User: The target is Arabidopsis thaliana MED18, subunit 18 of the Mediator of RNA polymerase II transcription.

Target sequence: MSMECVVQGIIETQHVEALEILLQGLCGVQRERLRVHELCLRSGPNLGVVSSEVRLLCDLDQPEPTWTVKHVGGAMRGAGADQISVLVRNMIESKVSKNALRMFYALGYKLDHELLKVGFAFHFQRTAHISVSVSSVNKMPKVHAIDEAVPVTPGMQIVDVTAPATSENYSEVAAAVSSFCEFLAPLVHLSKPSISTGVVPTAAAAAASLMSDGGGTTL

Starting antibody Fv, numbered sequentially along each chain: VH: QVQLVQSGAEVKKPGASVKVSCKASGYTFYEYAMNWMRQAPGQGLEWMGWINAMTGKPKYADKFQGRVTFTLDTSISTAYMELSRLRSDDTAVYYCARDDFLSDYFDYWGQGTLVTVSS VL: DVVMTQSPLSLPVTLGQPASISCRSSQSLVYDDGDTFLHWYLQKPGQSPQLLIYKVSNRDSGVPDRFSGSGSGTDFTLKISRVEAEDVGVYYCMQDTEVPYTFGQGTKLEIK

Here is the predicted structure of the unmutated complex.
């Protein structure tokens, strides 16, 4: 079963350069530029009782834009989530053609929201393959109007740490992600994102959630 | 075919301890949690806690904290529940039941183990 | 703790007639992911409990379609469209939205 481990945090834009330097020192790998158009689709009421989230990701930092579909499923709860400081969830990801959006609309999906994420990413291998991205999250005032995108939370950027996992190794991968997060303190506090219907919250909702969770974040 | 087979009935005196086993077969043991419930004669069901078969980490309902211990022997796909300092009101049928980590409902139950604590 | 309250606690039913069991929780059972974690179990005489319905309305494999579940939030109902002799036993609702997991008191269904 394909899964992922996820933690999330926010960082002030003025501290992003320090975090980038730290990540370069940890990884030893050249940073990757990140410019991604993310479309979150949900099944409409006419698709019956099944409610599912599909994310279409278009990598705009390529001469030939590439598309990825990401199915985000249920998160671990109860005993599986007990004493685990990262979110562990079902996730299936596939490369798709540029026609995927039209196909999902024809199947009755509706656009719930869309984002433009701009920043950088690092990838490194330890006991698990860990990906870290630091990005400004931007919304469009008009559907698909990427050139008109505006920051959701000016002066703040989102830090995402993810690692692939399976039903056989998720505990080990979660521990690896938790250990990695300790290297990034004190620059950023990373924690389990809020559980949702397999949906990463919109940038506004994510920022509001992280800020409202009790000011336990001191960086 | 999923099966949970529990150890046989026990008769204990107050102050003693009891250890109930639950042997699993027909599935991948470490992909599930094992839960423990009890049912006093003529009464309803009471959840006692779980043990995560992947991590070996237990969670106990507050009522039983300090008196109950859950353990595993993964080499024989077996879970154990030990209850100490028994009292007469611990007389009950004790059940194991599995859940998967996503759904948390109890899809398979053991046959139950009657523990009688005589005053 | 989440308190689960069933009614009635005793339910004598004429064979072939419908039956309805109510379960109410002291707080919402809707989880952050939008699923509702309310389940029904049947304990037949002399047997261990068996899963009947999970997440409000989903029948477990092999459960006859005369069993149905409904409800939302804090109020839930199990219905049996035509009671058969094999349906005798004690029905429990259970929540697993938060620990400790809690059961209703049970509803004893009998043929009168």
């Amino acid at each position: 079963m394909s899964m992922e481990c996820v933690v999330q945090g926010i960082i002030e834009t003025q501290h992003v350069e320090a975090l980038e330097i730290l990540l370069q020192g940890l990884c030893g790998v050249q940073r990757e530029r990140l410019r991604v158009h993310e479309l979150c689709l949900r099944s409409g009421p006419n698709l019956g009782v099944v409610s599912s989230e599909v994310r279409l990701l278009c990598d705009l930092d390529q001469p030939e834009p590439t598309w990825t579909v990401k199915h985000v499923g249920g998160a671990m709860r109860g005993a599986g989530a007990d004493q685990i400081s990262v979110l562990v969830r079902n996730m299936i990801e596939s490369k798709v053609s540029k026609n995927a959006l039209r196909m999902f609309y024809a199947l009755g999906y509706k656009l719930d929201h869309e984002l433009l994420k701009v920043g950088f990413a690092f990838h490194f291998q330890r006991t698990a393959h860990i990906s870290v991205s630091v990005s400004s999250v931007n919304k469009m005032p008009k559907v698909h109007a990427i050139d008109e995108a505006v920051p959701v939370t000016p002066g703040m950027q989102i830090v995402d740490v993810t690692a692939p996992a399976t039903s056989e190794n998720y505990s080990e991968v979660a521990a690896a992600v938790s250990s990695f997060c300790e290297f990034l303190a004190p620059l950023v506090h990373l924690s389990k994102p809020s559980i949702s219907t397999g949906v990463v919250p919109t940038a506004a909702a994510a920022a509001a959630s992280l800020m409202s969770d009790g000011g336990g974040t001191t960086l | 075919q999923v099966q949970l087979v529990q150890s046989g009935a026990e008769v204990k005196k107050p102050g003693a301890s009891v250890k109930v086993s639950c042997k699993a077969s027909g599935y991948t043991f470490y992909e599930y949690a094992m839960n423990w419930m009890r049912q006093a004669p003529g009464q309803g069901l009471e959840w006692m806690g779980w043990i995560n078969a992947m991590t070996g980490k237990p969670k106990y309902a507050d009522k039983f904290q300090g008196r109950v211990t859950f353990t595993l022997d993964t080499s024989i796909s077996t879970a154990y529940m030990e209850l100490s300092r028994l009292r007469s009101d611990d007389t009950a049928v004790y059940y194991c039941a599995r859940d998967d980590f996503l759904s948390d409902y109890f899809d398979y139950w053991g046959q139950g183990t009657l523990v009688t604590v005589s005053s | 703790d989440v308190v689960m309250t069933q009614s009635p606690l005793s339910l004598p039913v004429t064979l072939g007639q419908p039956a309805s069991i109510s379960c109410r929780s002291s707080q919402s059972l809707v989880y952050d992911d939008g699923d509702t974690f309310l389940h029904w179990y049947l304990q037949k005489p002399g047997q261990s409990p068996q899963l009947l319905i999970y997440k409000v309305s989903n029948r477990d494999s092999g459960v006859p379609d005369r069993f149905s579940g409904s409800g939302s939030g804090t109020d839930f109902t199990l219905k049996i469209s035509r009671v058969e002799a094999e349906d005798v036993g004690v029905y429990y609702c259970m929540q697993d939205t938060e620990v400790p997991y809690t059961f209703g008191q049970g509803t004893k269904l009998e043929i009168k």

Model: Every structure and effect described here comes from a computed prediction of the complex, not from measurement.

User: What happens in the first trial, with light D32W and D35K?

Model: Predicted affinity is far lower. Light Asp32 originally rests against target Ile195, while light Asp35 has no consistent partner. With both replaced, the antibody cannot be placed reliably, so the added bulk and the altered charge are both possible causes. The starting sequence remains the working design.

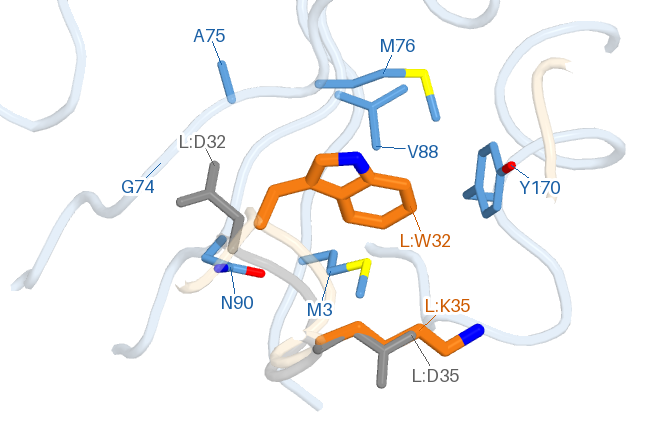
Light D32W and D35K, with the old binder overlaid on the new pose, old side chains gray, new ones orange, and target residues including Met3, Met76 and Tyr170 blue. These views use one predicted model apiece and draw its polar contacts as dashes; the text follows the consensus of the predictions, so the two can differ.

User: What about heavy E31L with light Y101L?

Model: This is a much poorer predicted binder, and the pair is dropped. Beforehand, heavy Glu31 hydrogen-bonds to target Ser167 and light Tyr101 grazes target Gly78. A leucine side chain cannot make that hydrogen bond, but with two substitutions and no trustworthy pose afterward, the cause stays open.

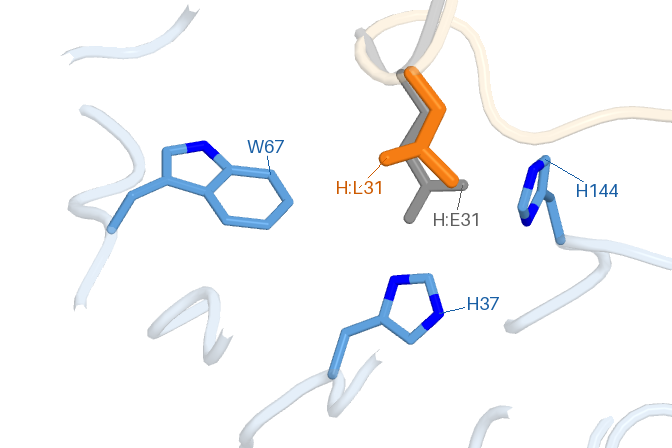
Heavy E31L, with the old binder overlaid on the new pose, and target His37, Trp67 and His144.

User: And heavy L102F with light D35S?

Model: Predicted affinity is far higher, and both enter the working design. In CDR-H3, heavy Leu102 meets only target Met76, whereas phenylalanine also reaches Met3, Gly74, Ala75 and Asn90. Light residue 35 makes no lasting contact as either aspartate or serine. The broad ring covering a largely nonpolar patch is a plausible explanation, though neither substitution is tried alone.

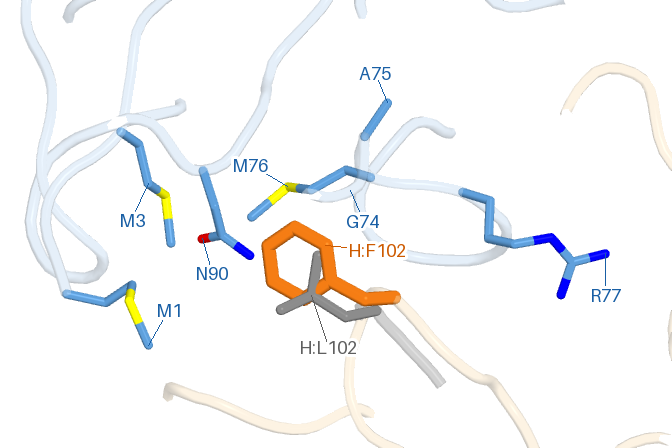
Heavy L102F among target residues including Met3, Gly74, Ala75, Met76 and Asn90.

User: How does heavy K57T fare?

Model: It leaves predicted affinity about the same, so lysine stays. Heavy Lys57, in CDR-H2, only brushes target Gln83, and threonine is similarly marginal beside target Asp82 and Gln83. One glancing contact appears to be worth about as much as another.

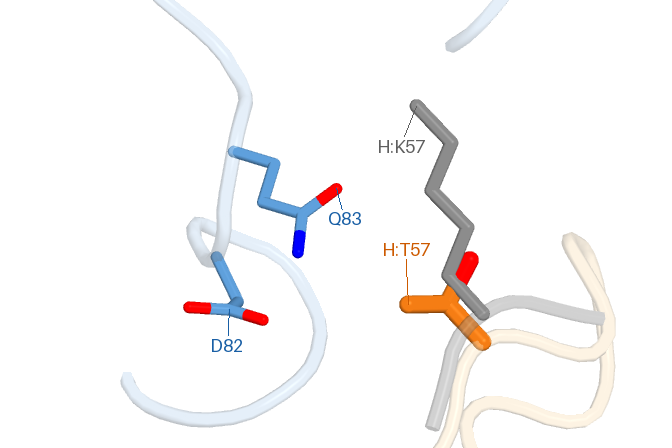
Heavy K57T beside target Asp82 and Gln83.

User: What does heavy Y30Q do?

Model: The variant is a comparable predicted binder and is not kept. Heavy Tyr30, in CDR-H1, lies against target Glu168 and hydrogen-bonds to it, while glutamine finds no regular partner. Gains elsewhere, including a hydrogen bond from heavy Lys57 to target Gln83, may compensate, or the tyrosine may contribute little.

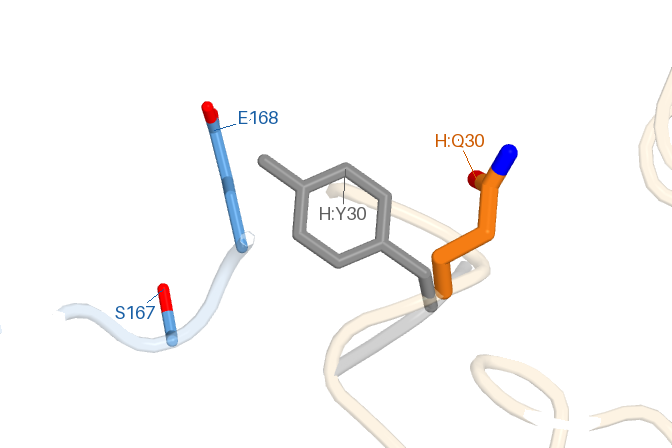
Heavy Y30Q with target Ser167 and Glu168.

User: What comes of heavy F102G?

Model: Predicted affinity is much lower, so phenylalanine is retained. Glycine removes the ring that spans the target patch around Met3 and Met76, and no dependable pose remains. This suggests that the packing is important, although glycine may also make CDR-H3 too flexible.

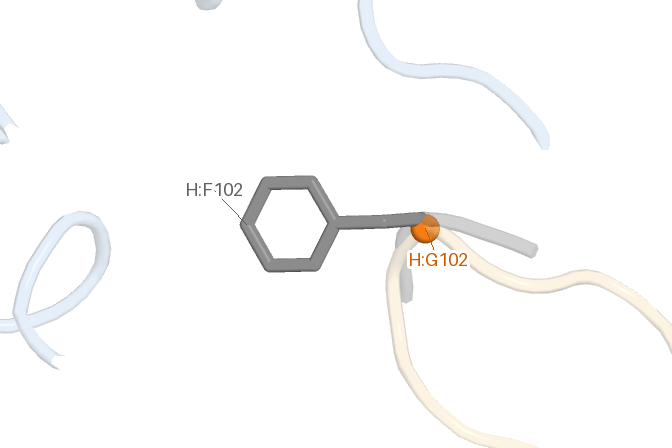
Heavy F102G, with the old binder overlaid on the new pose and no target residue near enough to draw.

User: How about heavy K57D?

Model: Predicted affinity is essentially unchanged, as is the working design. Aspartate skims target Gln83 much as lysine does. Since reversing the charge makes so little difference, charge probably matters little at this position.

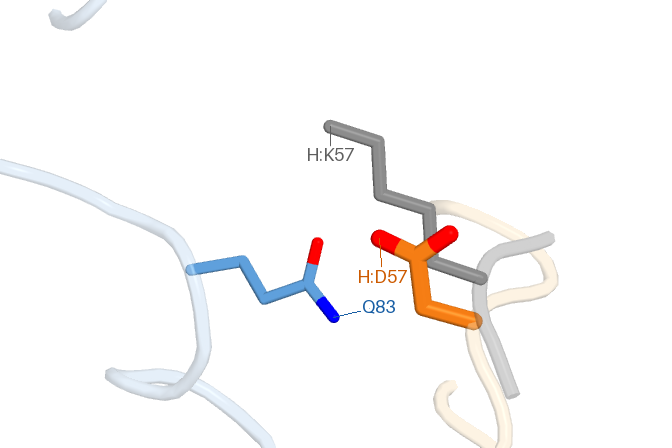
Heavy K57D next to target Gln83.

User: And heavy Y30R?

Model: It is neither a better nor a poorer predicted binder, and tyrosine stays. Arginine could in principle pair with target Glu168, but it makes only a fleeting contact in place of tyrosine's packing and hydrogen bond. Together with the glutamine trial, this suggests that heavy position 30 is tolerant.

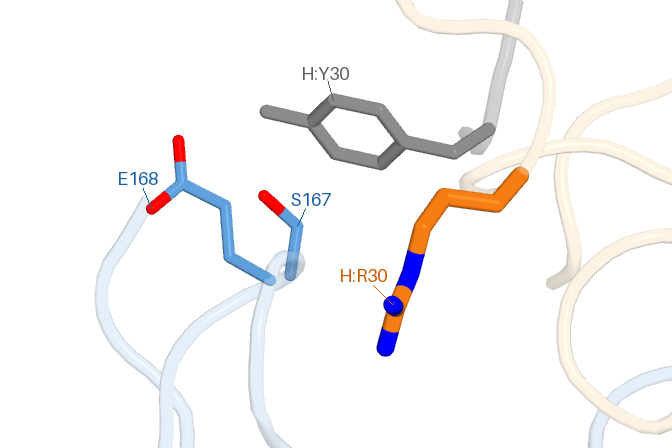
Heavy Y30R with target Ser167 and Glu168.

User: What is the effect of heavy K57Y?

Model: This gives a better predicted binder and joins the working design. Tyrosine settles against target Gln83, which lysine, threonine and aspartate only graze. Its flat ring probably offers the glutamine a packing surface that the others lack.

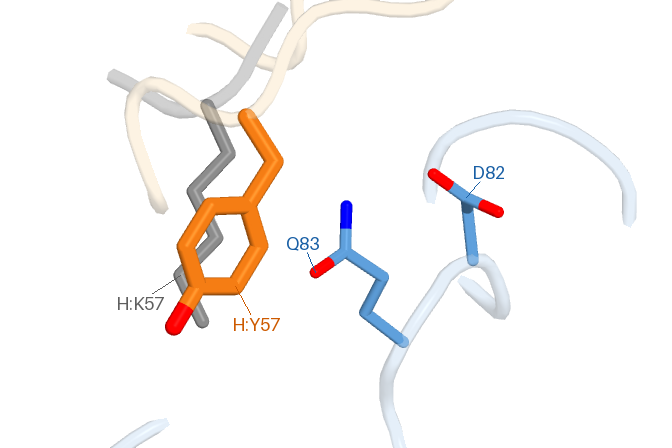
Heavy K57Y beside target Asp82 and Gln83.

User: What happens with heavy M54K?

Model: Predicted affinity holds about level, so the substitution is set aside. Heavy Met54, in CDR-H2, sits against target Glu168 and Tyr170. Lysine keeps the Tyr170 contact, hydrogen-bonds to the Glu168 backbone and forms a salt bridge with target Glu172. The cost of drawing a charged group out of water may cancel those gains.

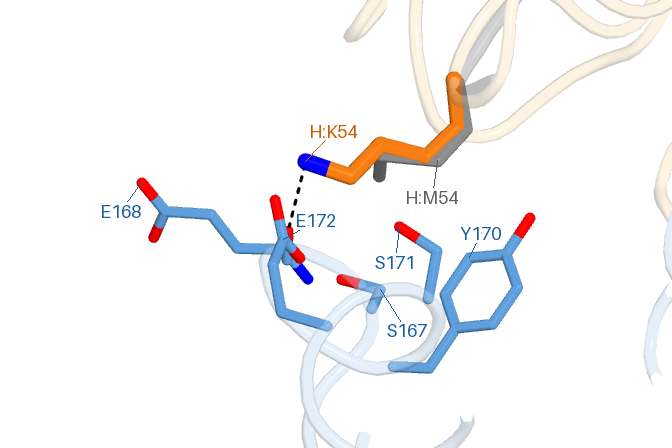
Heavy M54K with target Ser167, Glu168, Tyr170, Ser171 and Glu172.

User: And light D32A?

Model: The result is a similar predicted binder, and aspartate remains. In CDR-L1, light Asp32's contact with target Ile195 gives way to a hydrogen bond between the alanine backbone and that of target Thr197. Light Asp33 also shifts from Ile195 to Thr197. The loop seems adaptable, so losing light Asp32 is unlikely by itself to explain the first trial.

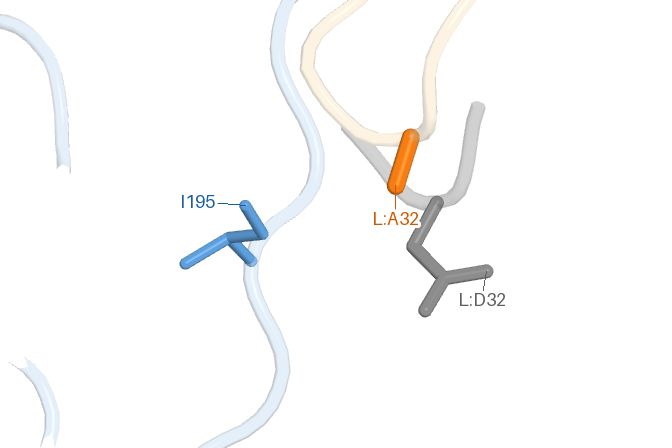
Light D32A near target Ile195.

User: How does heavy M54Q turn out?

Model: Predicted affinity is higher, and glutamine is carried forward. Where methionine simply leans on target Glu168 and Tyr170, glutamine nestles against Tyr170 and Ser171. It also hydrogen-bonds to the target backbone at Ser167, Tyr170 and Ser171, and to the Ser171 side chain. A neutral amide both donates and accepts hydrogen bonds, which may suit this junction of loop and helix better than methionine or lysine does.

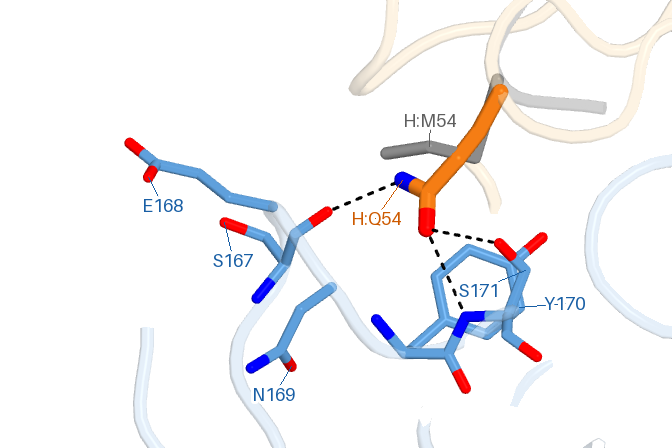
Heavy M54Q alongside target Ser167 through Ser171.

User: What about heavy W50Y with heavy Q54F?

Model: Together they make a far poorer predicted binder, and neither is kept. Heavy Trp50, in CDR-H2, covers target Gly78, Ala79 and Asp82; tyrosine still covers the first two and hydrogen-bonds to Asp82. Heavy Phe54 contacts target Glu168, Tyr170 and Ser171 but makes none of glutamine's hydrogen bonds, and heavy Asn52 loses its bond to Tyr170. Losing that polar network may be responsible, but the two substitutions cannot be separated here.

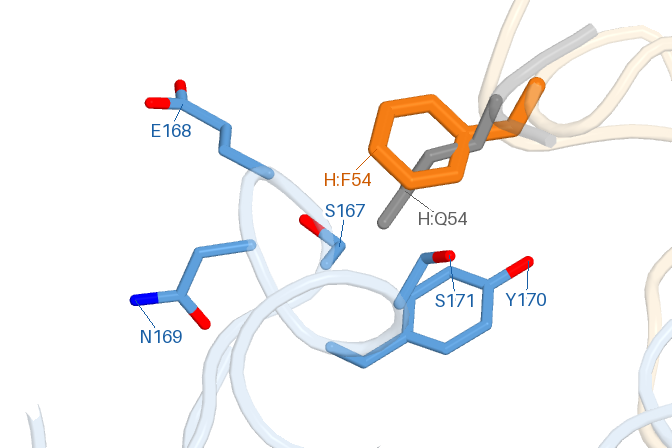
Heavy Q54F alongside target Ser167 through Ser171.

User: And heavy W50S?

Model: Predicted affinity is lower, so tryptophan stays. Serine scarcely reaches target Ala79, giving up the ring's coverage of Gly78, Ala79 and Asp82. Heavy Asp104 and light Thr97 also lose contacts with target Arg77. A new salt bridge from heavy Lys59 to target Asp82 apparently cannot make up for this.

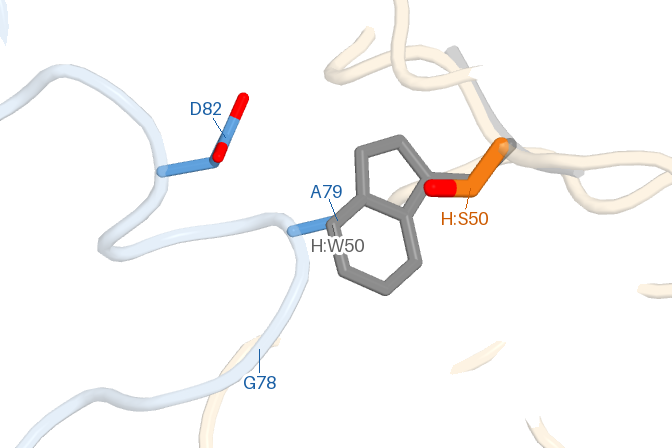
Heavy W50S with target Gly78, Ala79 and Asp82.

User: Which design ranks highest overall?

Model: The one carrying heavy M54Q, K57Y and L102F with light D35S. It is a far better predicted binder than the start, and its interface is modelled with confidence.

Its sequence: VH: QVQLVQSGAEVKKPGASVKVSCKASGYTFYEYAMNWMRQAPGQGLEWMGWINAQTGYPKYADKFQGRVTFTLDTSISTAYMELSRLRSDDTAVYYCARDDFFSDYFDYWGQGTLVTVSS VL: DVVMTQSPLSLPVTLGQPASISCRSSQSLVYDDGSTFLHWYLQKPGQSPQLLIYKVSNRDSGVPDRFSGSGSGTDFTLKISRVEAEDVGVYYCMQDTEVPYTFGQGTKLEIK

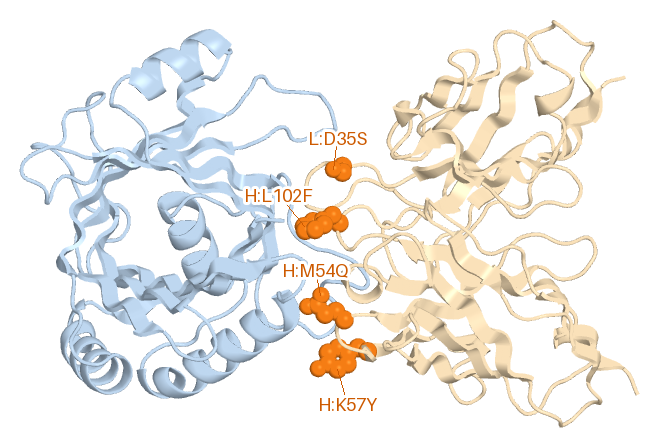
The whole final complex, with the target pale blue, the binder pale orange and side chains that differ from the start as orange spheres.

User: What does this target want from a binder?

Model: The predictions favor aromatic packing around the target loop from Ala75 to Gln83. Heavy Phe102 covers the patch at target Met3 and Met76, heavy Trp50 lies over target Gly78 and Ala79, and heavy Tyr57 meets target Gln83. At heavy position 54, they favor a neutral amide that can hydrogen-bond around target Tyr170 and Ser171.

Target Arg77 is held by a salt bridge from heavy Asp104, the rings of light Tyr31 and Phe37, and the backbones of heavy Phe101 and light Asp96 and Thr97, though no trial varies these residues.

Heavy position 30 tolerates glutamine or arginine, and light position 32 tolerates alanine, while changes of charge at heavy 30, 54 and 57 bring no predicted gain. The predictions disfavor very small residues at heavy 50 and 102. They also disfavor three combinations whose members are not tried alone: light D32W with D35K, heavy E31L with light Y101L, and heavy W50Y with Q54F.